# Fitting a nanobody to a mixed acidic and hydrophobic site

A surface that interleaves carboxylates with hydrophobic patches poses an awkward problem: a binder has to cover the greasy parts without stripping water from charges it cannot pair. The target here was such a surface, formed by helices and loops of an MGMT family protein from the Cyanobacteriota/Melainabacteria group. All structures and binding changes below were computed, not observed in an experiment.

Target sequence: MTLPAKVKKSKNLSPFEHVYEIVRKIPRGKVCTYGEISRRMNKRLSAAAVGWAMNALGNEKTVSKYNSDNVPWHRVINSKGKLSTHHESAELGDDGRPFKLQRVLLEKEGVRFGRDESIDLNEFLWTE

Starting nanobody: QVQLVESGGGLVQAGDSLRLSCAASGRTYSNMTMGWFRQAPGKERERVASIIWVVGKTDYADSVKGRFTISRDNAKRTLYLQMNTLKPEDTAVYYCAAKLVFSGTYWGQGTQVTVSS

Structure prediction before any mutation:
């Protein structure tokens, strides 16, 4: 059987689009860090700027084929194996029993959190 | 750019049931959280129930657990609140809210629920 047509058209991707294409490759049930994404794009963006790219998925003023539905932003975490506080923006209210959207999405994919709310990177980090 | 329109409020007697609906239109994403809030005269707005849209995980204020049920119909882009065993203290304007990832919170205009004894 012939191999699937492999699209490697990263030429002419903006820096943010390059981030989104890397993030889309993170498998279900695995995670990646902001720094590792930066490394995979040859530090075209810093780890902090990768975080800015994630926040930009909510920009309603920009016409883009990338959004929070088709980029698995929830699979991107910090180097300590913890969720970024920036992702908590999807929480509703503070007068009930709030829960973190990112954690719920990761747990549905089989990712486990320890007592300190960290993810074991030896088990869940995306490796090629 | 999310628009939320509540309906289904009204005047009922204690012990009655009522179902609120919230129709969502405009740009919506599966990675959002929606919920119902209420505000009685002279009181602060409080969260009643919420649901993580894509996975259906729910959360309830203690005062409504066992009596209220939040649910969704993805095809109709509609959020529901089934309110059973209503009490006079449930009287309030009920608001639908949606929080999109990396974005602000959108609010409906509210629907009045009045429960007489």
């Amino acid at each position: 059987m012939t191999l699937p047509a492999k699209v490697k058209k990263s030429k002419n991707l903006s820096p943010f689009e390059h981030v989104y294409e890397i993030v889309r490759k993170i498998p279900r049930g695995k995670v990646c860090t902001y720094g590792e994404i930066s490394r995979r794009m040859n530090k075209r963006l810093s780890a902090a700027a990768v975080g800015w790219a994630m926040n930009a998925l909510g920009n309603e003023k920009t016409v883009s084929k990338y959004n929070s539905d088709n980029v698995p932003w929830h699979r991107v975490i910090n180097s300590k194996g913890k969720l970024s506080t920036h992702h908590e923006s999807a929480e509703l209210g503070d007068d009930g029993r709030p829960f973190k959207l990112q954690r719920v999405l990761l747990e549905k994919e089989g990712v486990r959190f320890g007592r300190d709310e960290s993810i074991d990177l030896n088990e869940f980090l995306w490796t090629e | 750019q999310v628009q939320l329109v509540e309906s289904g409020g009204g005047l009922v007697q204690a012990g009655d049931s009522l179902r609120l609906s919230c129709a969502a239109s405009g740009r919506t994403y599966s990675n959002m959280t929606m919920g119902w809030f209420r505000q009685a005269p002279g009181k602060e707005r409080e969260r009643v129930a919420s649901i993580i849209w894509v996975v259906g995980k729910t959360d309830y204020a203690d005062s409504v657990k066992g009596r209220f049920t939040i649910s969704r119909d993805n095809a109709k882009r509609t959020l529901y609140l089934q309110m059973n065993t209503l009490k006079p203290e449930d009287t309030a304007v009920y608001y639908c809210a949606a929080k999109l990832v990396f974005s602000g919170t959108y609010w409906g205009q509210g629907t009045q629920v009045t429960v007489s004894s």

Numbering is sequential along each chain and follows no antibody scheme. Each candidate was made from the best design so far, called the parent sequence, and compared with it.

At the start, the binder's CDR1 lay against target Asn67, Ser68 and Asp69, while CDR2 touched target Val104 and Lys108. CDR3 reached the target's Met54, Leu57 and Trp73 and hydrogen-bonded to its Glu60.

## 1. S30D and F102L

With S30D and F102L, predicted affinity fell far below that of the parent sequence. Binder Ser30 had hydrogen-bonded to target Asp69, and Phe102 in CDR3 had rested against target Met54, Asn55, Leu57 and Trp73. The candidate had no reliable docking arrangement, so either the added charge or the lost ring could have been responsible.

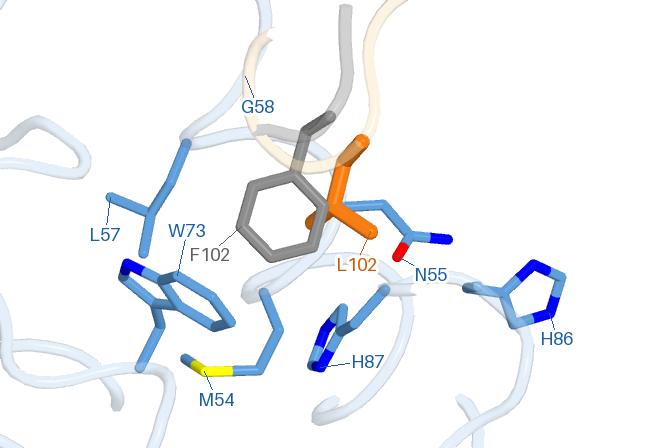
F102L near target Met54, Asn55, Leu57 and Trp73, with the old side chain gray, the new one orange and target residues blue. Here and below, any dashes link polar atoms that lie close in one sampled model; the description keeps to bonds found in a majority of the models.

## 2. D59L and F102L

Under D59L and F102L, the modelled interface became much weaker, and the binder again could not be placed with confidence. Its Asp59, in CDR2, had made no consistent contact with the target. That cast suspicion on the shared F102L, since leucine offers less flat surface than an aromatic ring.

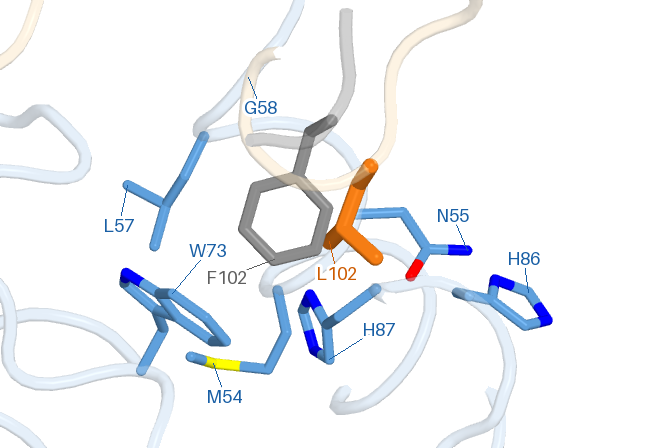
F102L beside target Met54, Leu57 and Trp73.

## 3. T28Y and G35L

Carrying T28Y and G35L in CDR1, the modelled complex appeared about as stable as that of the parent sequence. Binder Thr28 had only grazed target Asp69, and tyrosine found no lasting contact. Leu35 brushed target Leu92, as glycine had, and also Asp95, while binder Thr33 lost its packing on Leu92. The extra bulk apparently bought nothing, and neither replacement was kept.

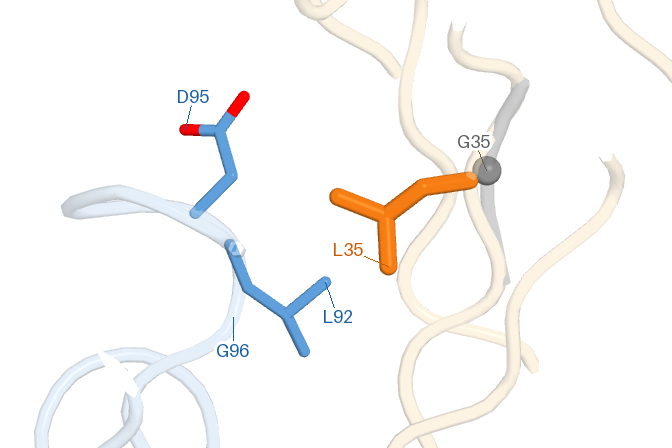
G35L with target Leu92, Asp95 and Gly96.

## 4. N31G and F102L

When the binder took on N31G and F102L, the predicted result was a large loss of binding, with no dependable pose. Glycine removed the side chain with which binder Asn31 had hydrogen-bonded to the backbone of target Ser68. F102L had now fared badly with three different partners, which implicated it without testing it alone.

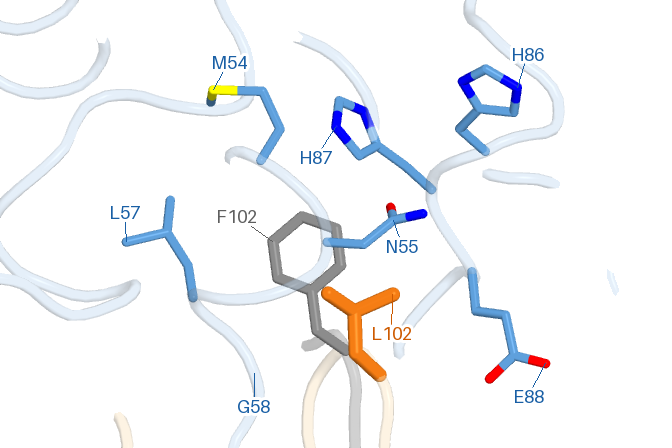
F102L among target Met54, Asn55, Leu57 and His87.

## 5. Y29L

Once Y29L was in the sequence, predicted affinity was higher. Binder Tyr29 had leaned on target Asn67 and Asp69, whereas leucine made no stable contact, so the changes of interest lay with its CDR1 neighbours. Arg27 gained a hydrogen bond to target Ser68 and a salt bridge to Asp69. The Thr28 backbone also bonded to Asp69, although Ser30 lost a bond to it.

Removing the ring probably let the loop present better partners to that carboxylate. This candidate became the parent sequence.

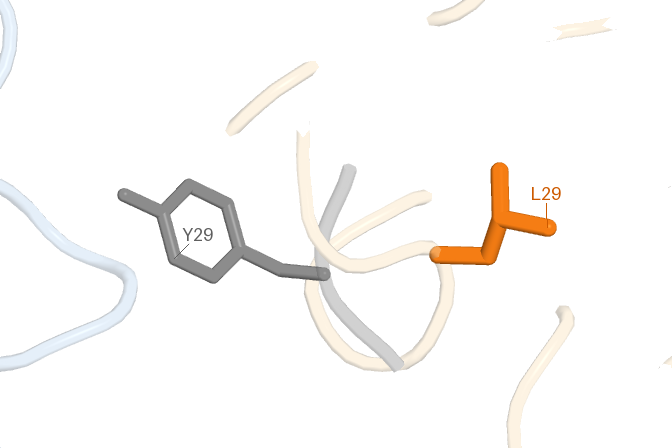
Y29L with the old binder laid onto the new pose and no target residue near enough to draw.

## 6. T28Y and F102Y

The binder with T28Y and F102Y was a weaker predicted hit than the parent sequence. Binder Thr28 now held target Asp69 through both backbone and side chain, but tyrosine hardly reached it. Arg27 also lost its salt bridge and its bond to target Ser68. Tyr102 kept most of the phenylalanine's packing, so the likelier culprit was T28Y, at a position that had become engaged since candidate 3.

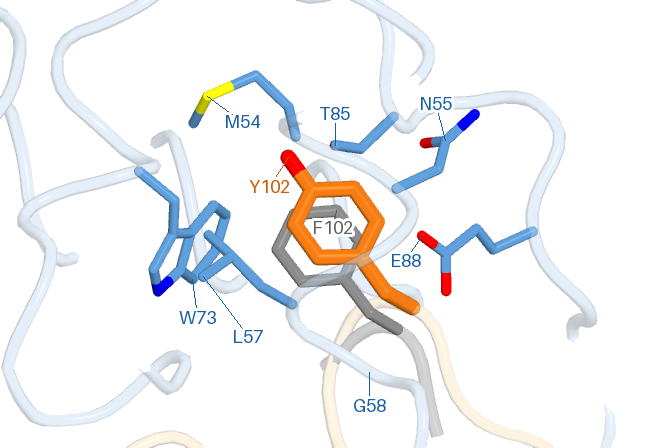
F102Y against target Met54, Leu57, Trp73 and Thr85.

## 7. R27H and T105K

With R27H and T105K, computed affinity diminished. Histidine, shorter than arginine and mostly neutral, kept none of binder Arg27's contacts with target Asn67, Ser68 and Asp69. In CDR3, Lys105 exchanged threonine's hydrogen bond to target Glu91 for one to its backbone and packed against Glu91 and Leu92, without forming a salt bridge.

The pose moved, and binder residues 29 to 31 picked up contacts with Asp69 as Thr28 let go. These apparently did not compensate.

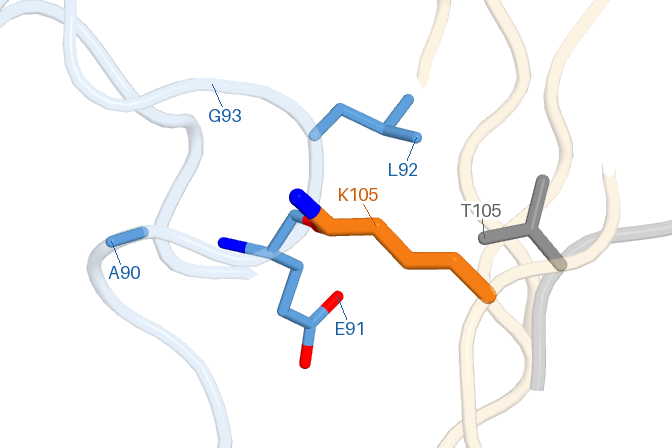
T105K next to target Glu91 and Leu92.

## 8. R27A and N31Y

Under R27A and N31Y, the predicted interface became far weaker, and no trustworthy pose emerged. Binder Arg27 and Asn31 had each bonded to both Ser68 and Asp69 of the target. Alanine cannot supply such side-chain bonds, and tyrosine holds its polar group much farther out than asparagine. Either replacement could have undone the CDR1 network.

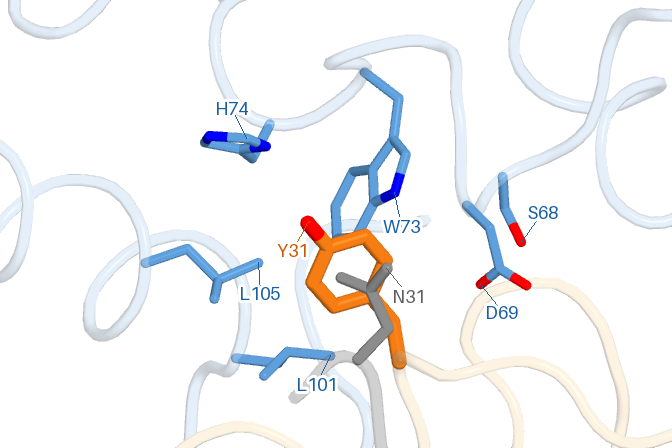
N31Y near target Ser68, Asp69 and Trp73.

## 9. I52G and K99H

Carrying I52G and K99H, the modelled complex appeared far less stable, and its geometry was uncertain. In CDR2, Ile52 had lain against target Asp95, while in CDR3, Lys99 had formed a salt bridge with target Glu88. The pair gave up a packing side chain and a dependable positive charge at once, so their costs could not be separated.

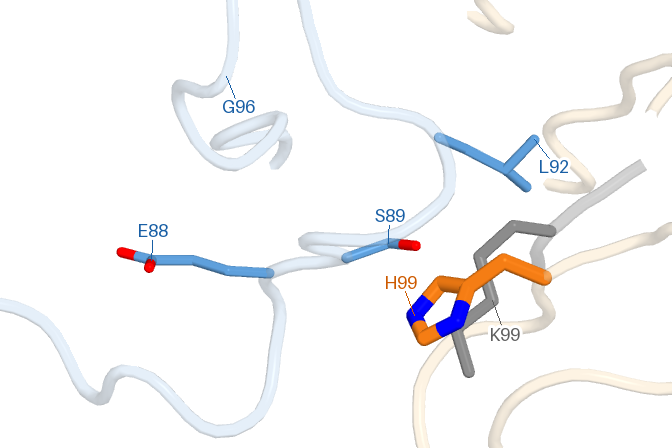
K99H with target Glu88, Ser89 and Leu92.

## 10. K99R and T105S

When the binder took on K99R and T105S, the result was a predicted loss of binding. Though still positive, Arg99 settled against target Leu92 instead of pairing with Glu88. Ser105 did not maintain threonine's hydrogen bond to target Glu91, and binder Arg27 lost its salt bridge too. Both replacements looked conservative, which suggested that side-chain shape mattered alongside charge and hydroxyl groups.

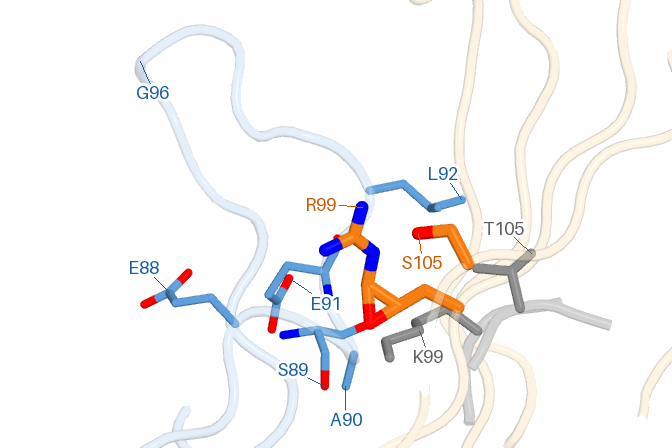
K99R and T105S beside target Glu88, Glu91 and Leu92.

## 11. N31I

Once N31I was in the sequence, predicted affinity was much lower. The amide of binder Asn31 had bonded to the target's Ser68 backbone and to Asp69. Isoleucine, similar in size but nonpolar, held no lasting contact. The binder shifted, and Arg27 and Thr28 lost hydrogen bonds as Leu29 and Ser30 gained others.

This single replacement pointed to Asn31 as an anchor for the whole loop, consistent with the poor predictions for the candidates carrying glycine or tyrosine there.

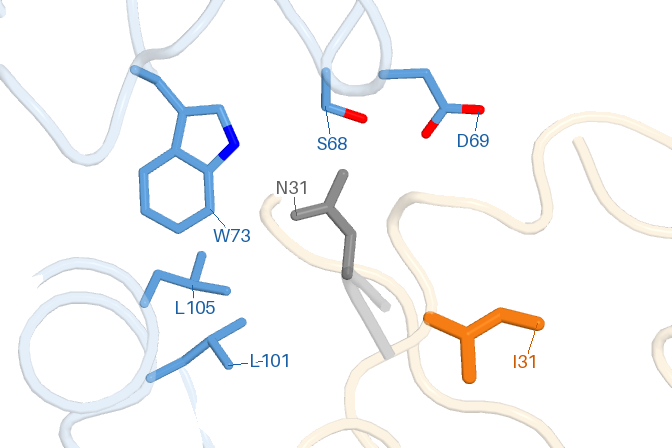
N31I near target Ser68, Asp69 and Trp73.

## 12. T28H and S50L

The binder with T28H and S50L was a weaker modelled hit. In CDR2, Leu50 turned serine's glancing contact with target Leu92 into packing on Leu92 and Phe99. However, His28 only skimmed target Asp69, which threonine had gripped, and Arg27 lost its bonds to Ser68 and Asp69 as the pose changed. The added hydrophobic contact seemingly could not pay for the polar losses, though either replacement might have moved the binder.

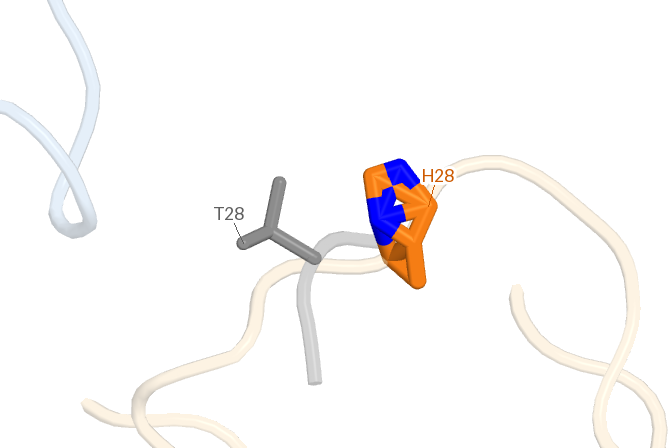
T28H with the old binder superposed on the new pose and no target residue within drawing range.

## 13. F102Y

With F102Y alone, predicted affinity stayed about level with the parent sequence. Binder Tyr102 still covered target Met54, Asn55, Leu57 and Trp73. It lost Thr85 and added a backbone hydrogen bond to Glu88, while binder Thr33 released target Asp95. The patch thus seemed to accept either ring, which strengthened the case against T28Y in candidate 6. The replacement was not adopted from this candidate.

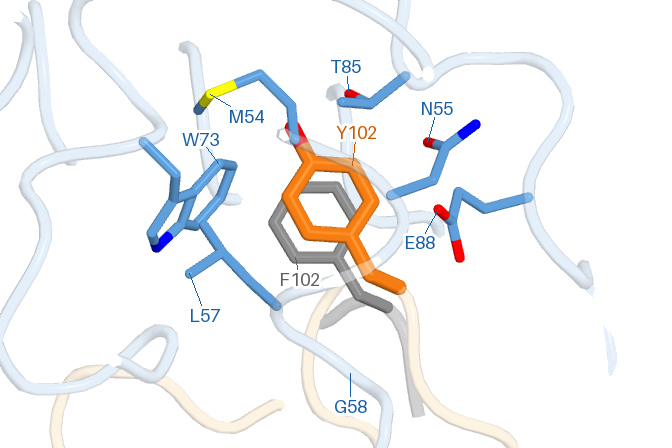
F102Y with target Met54, Leu57, Trp73 and Glu88.

## 14. T33S and V55T

Under T33S and V55T, the computed interface became weaker. Binder Thr33 had touched target Leu92, Asp95 and Gly96 and bonded to the Asp95 backbone, but serine kept only Leu92. In CDR2, Thr55 still met target Val104, with a more polar surface than valine. Binder Ile52 and Lys57 also lost hold of Asp95, and Thr105 of target Glu91. Each replacement removed a methyl group, which may have loosened the fit.

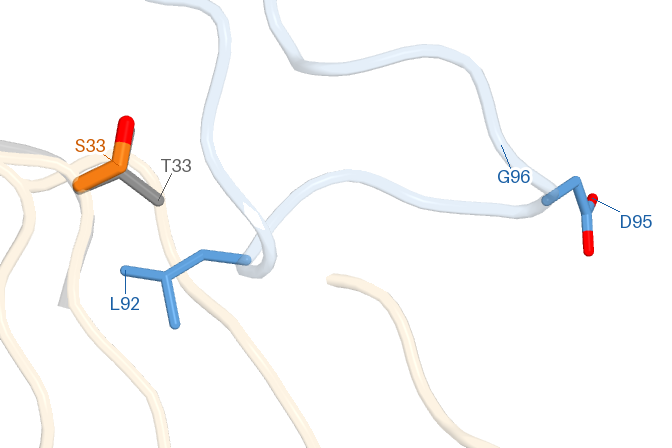
T33S alongside target Leu92, Asp95 and Gly96.

## 15. T33Y and F102I

Carrying T33Y and F102I, the complex appeared far less stable in the prediction, which offered no convincing pose. Tyrosine may have crowded the space binder Thr33 had occupied against target Leu92 and Asp95. Isoleucine removed the ring from the target's Met54, Leu57 and Trp73 patch, echoing the leucine candidates, but neither replacement was tested alone.

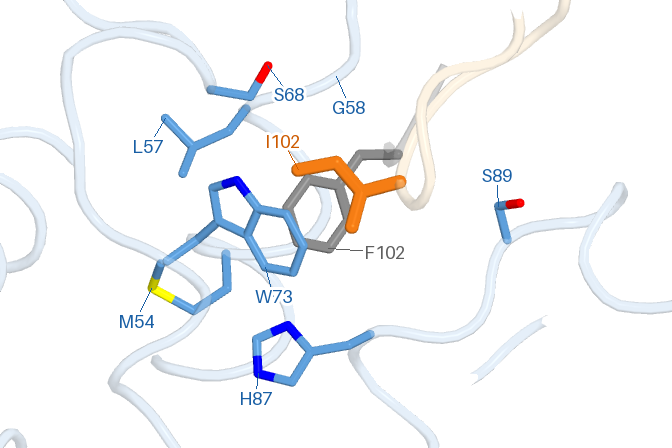
F102I near target Met54, Leu57 and Trp73.

## 16. T28R and F102Y

When the binder took on T28R and F102Y, the result was a predicted improvement in binding. Arg28 preserved threonine's backbone hydrogen bond and packing with target Asp69, and also bonded to that residue's backbone. Tyr102 retained all the phenylalanine's packing partners and added the backbone bond to target Glu88.

Since F102Y alone had been neutral, T28R probably made the difference, at least in this pairing. A flexible, positive side chain may suit the acidic loop better than tyrosine or histidine, although it formed no salt bridge. Both replacements entered the parent sequence.

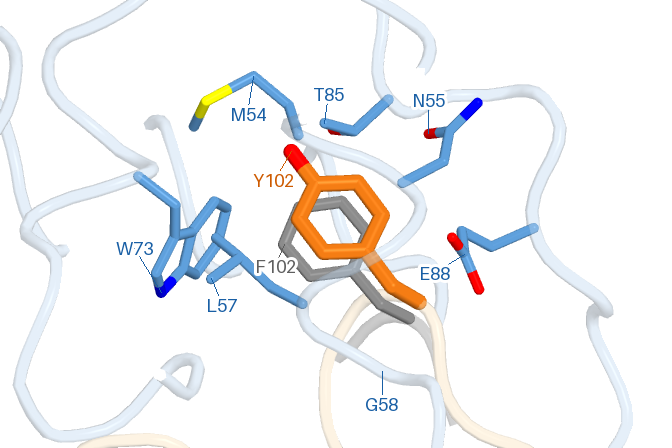
F102Y surrounded by target Met54, Leu57, Trp73, Thr85 and Glu88.

## 17. S30D

Once S30D was in the sequence, predicted affinity was higher. Like the serine before it, binder Asp30 only brushed target Leu101 and Leu105, and Arg28 lost its bond to the target Asp69 backbone. The contacts did not explain the gain. The result made F102L the likelier cause of the loss in candidate 1, although CDR1 had since rearranged. S30D was kept.

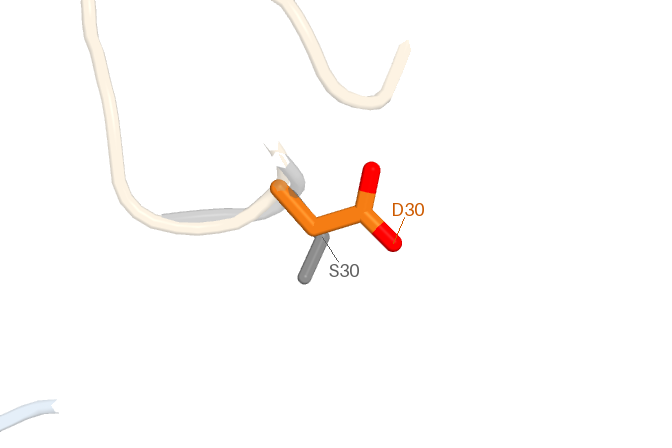
S30D, with no target residue close enough to be shown.

## What the predictions favored

The best design carried T28R, Y29L, S30D and F102Y. It was predicted to bind far better than the starting nanobody, with a confidently modelled interface.

Final sequence: QVQLVESGGGLVQAGDSLRLSCAASGRRLDNMTMGWFRQAPGKERERVASIIWVVGKTDYADSVKGRFTISRDNAKRTLYLQMNTLKPEDTAVYYCAAKLVYSGTYWGQGTQVTVSS

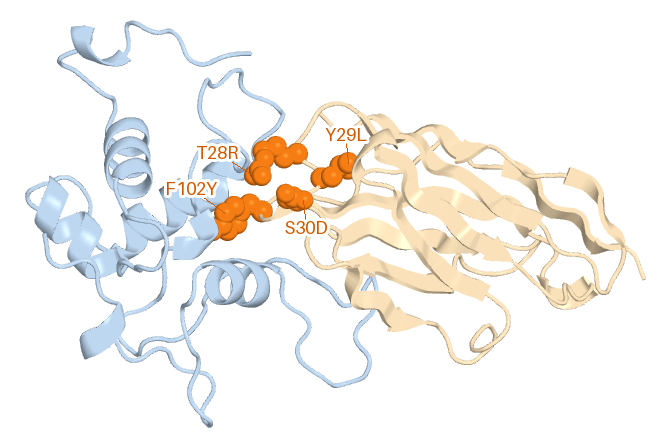
The final complex, with the target pale blue, the binder pale orange and the side chains that differ from the start as orange spheres.

At the target's Ser68 and Asp69, the predictions favored a polar CDR1 network: arginine at binder position 27 for the salt bridge, asparagine at 31 for hydrogen bonds, and arginine or threonine at 28 with its backbone bonded to Asp69. Leucine at 29 and aspartate at 30 were preferred despite contributing little direct contact.

Against target Met54, Leu57 and Trp73, they favored phenylalanine or tyrosine at binder position 102. Lys99 and Thr105 paired with target Glu88 and Glu91, Thr33 lay against target Leu92, and the hydrophobic Ile52 and Val55 covered target Val104. Support for these five came only from paired replacements.

The changes to avoid, on these predictions, were aliphatic side chains at binder position 102, loss of the amide at 31 or the arginine at 27, and rings at 28 or 29 that disturb the network around target Asp69.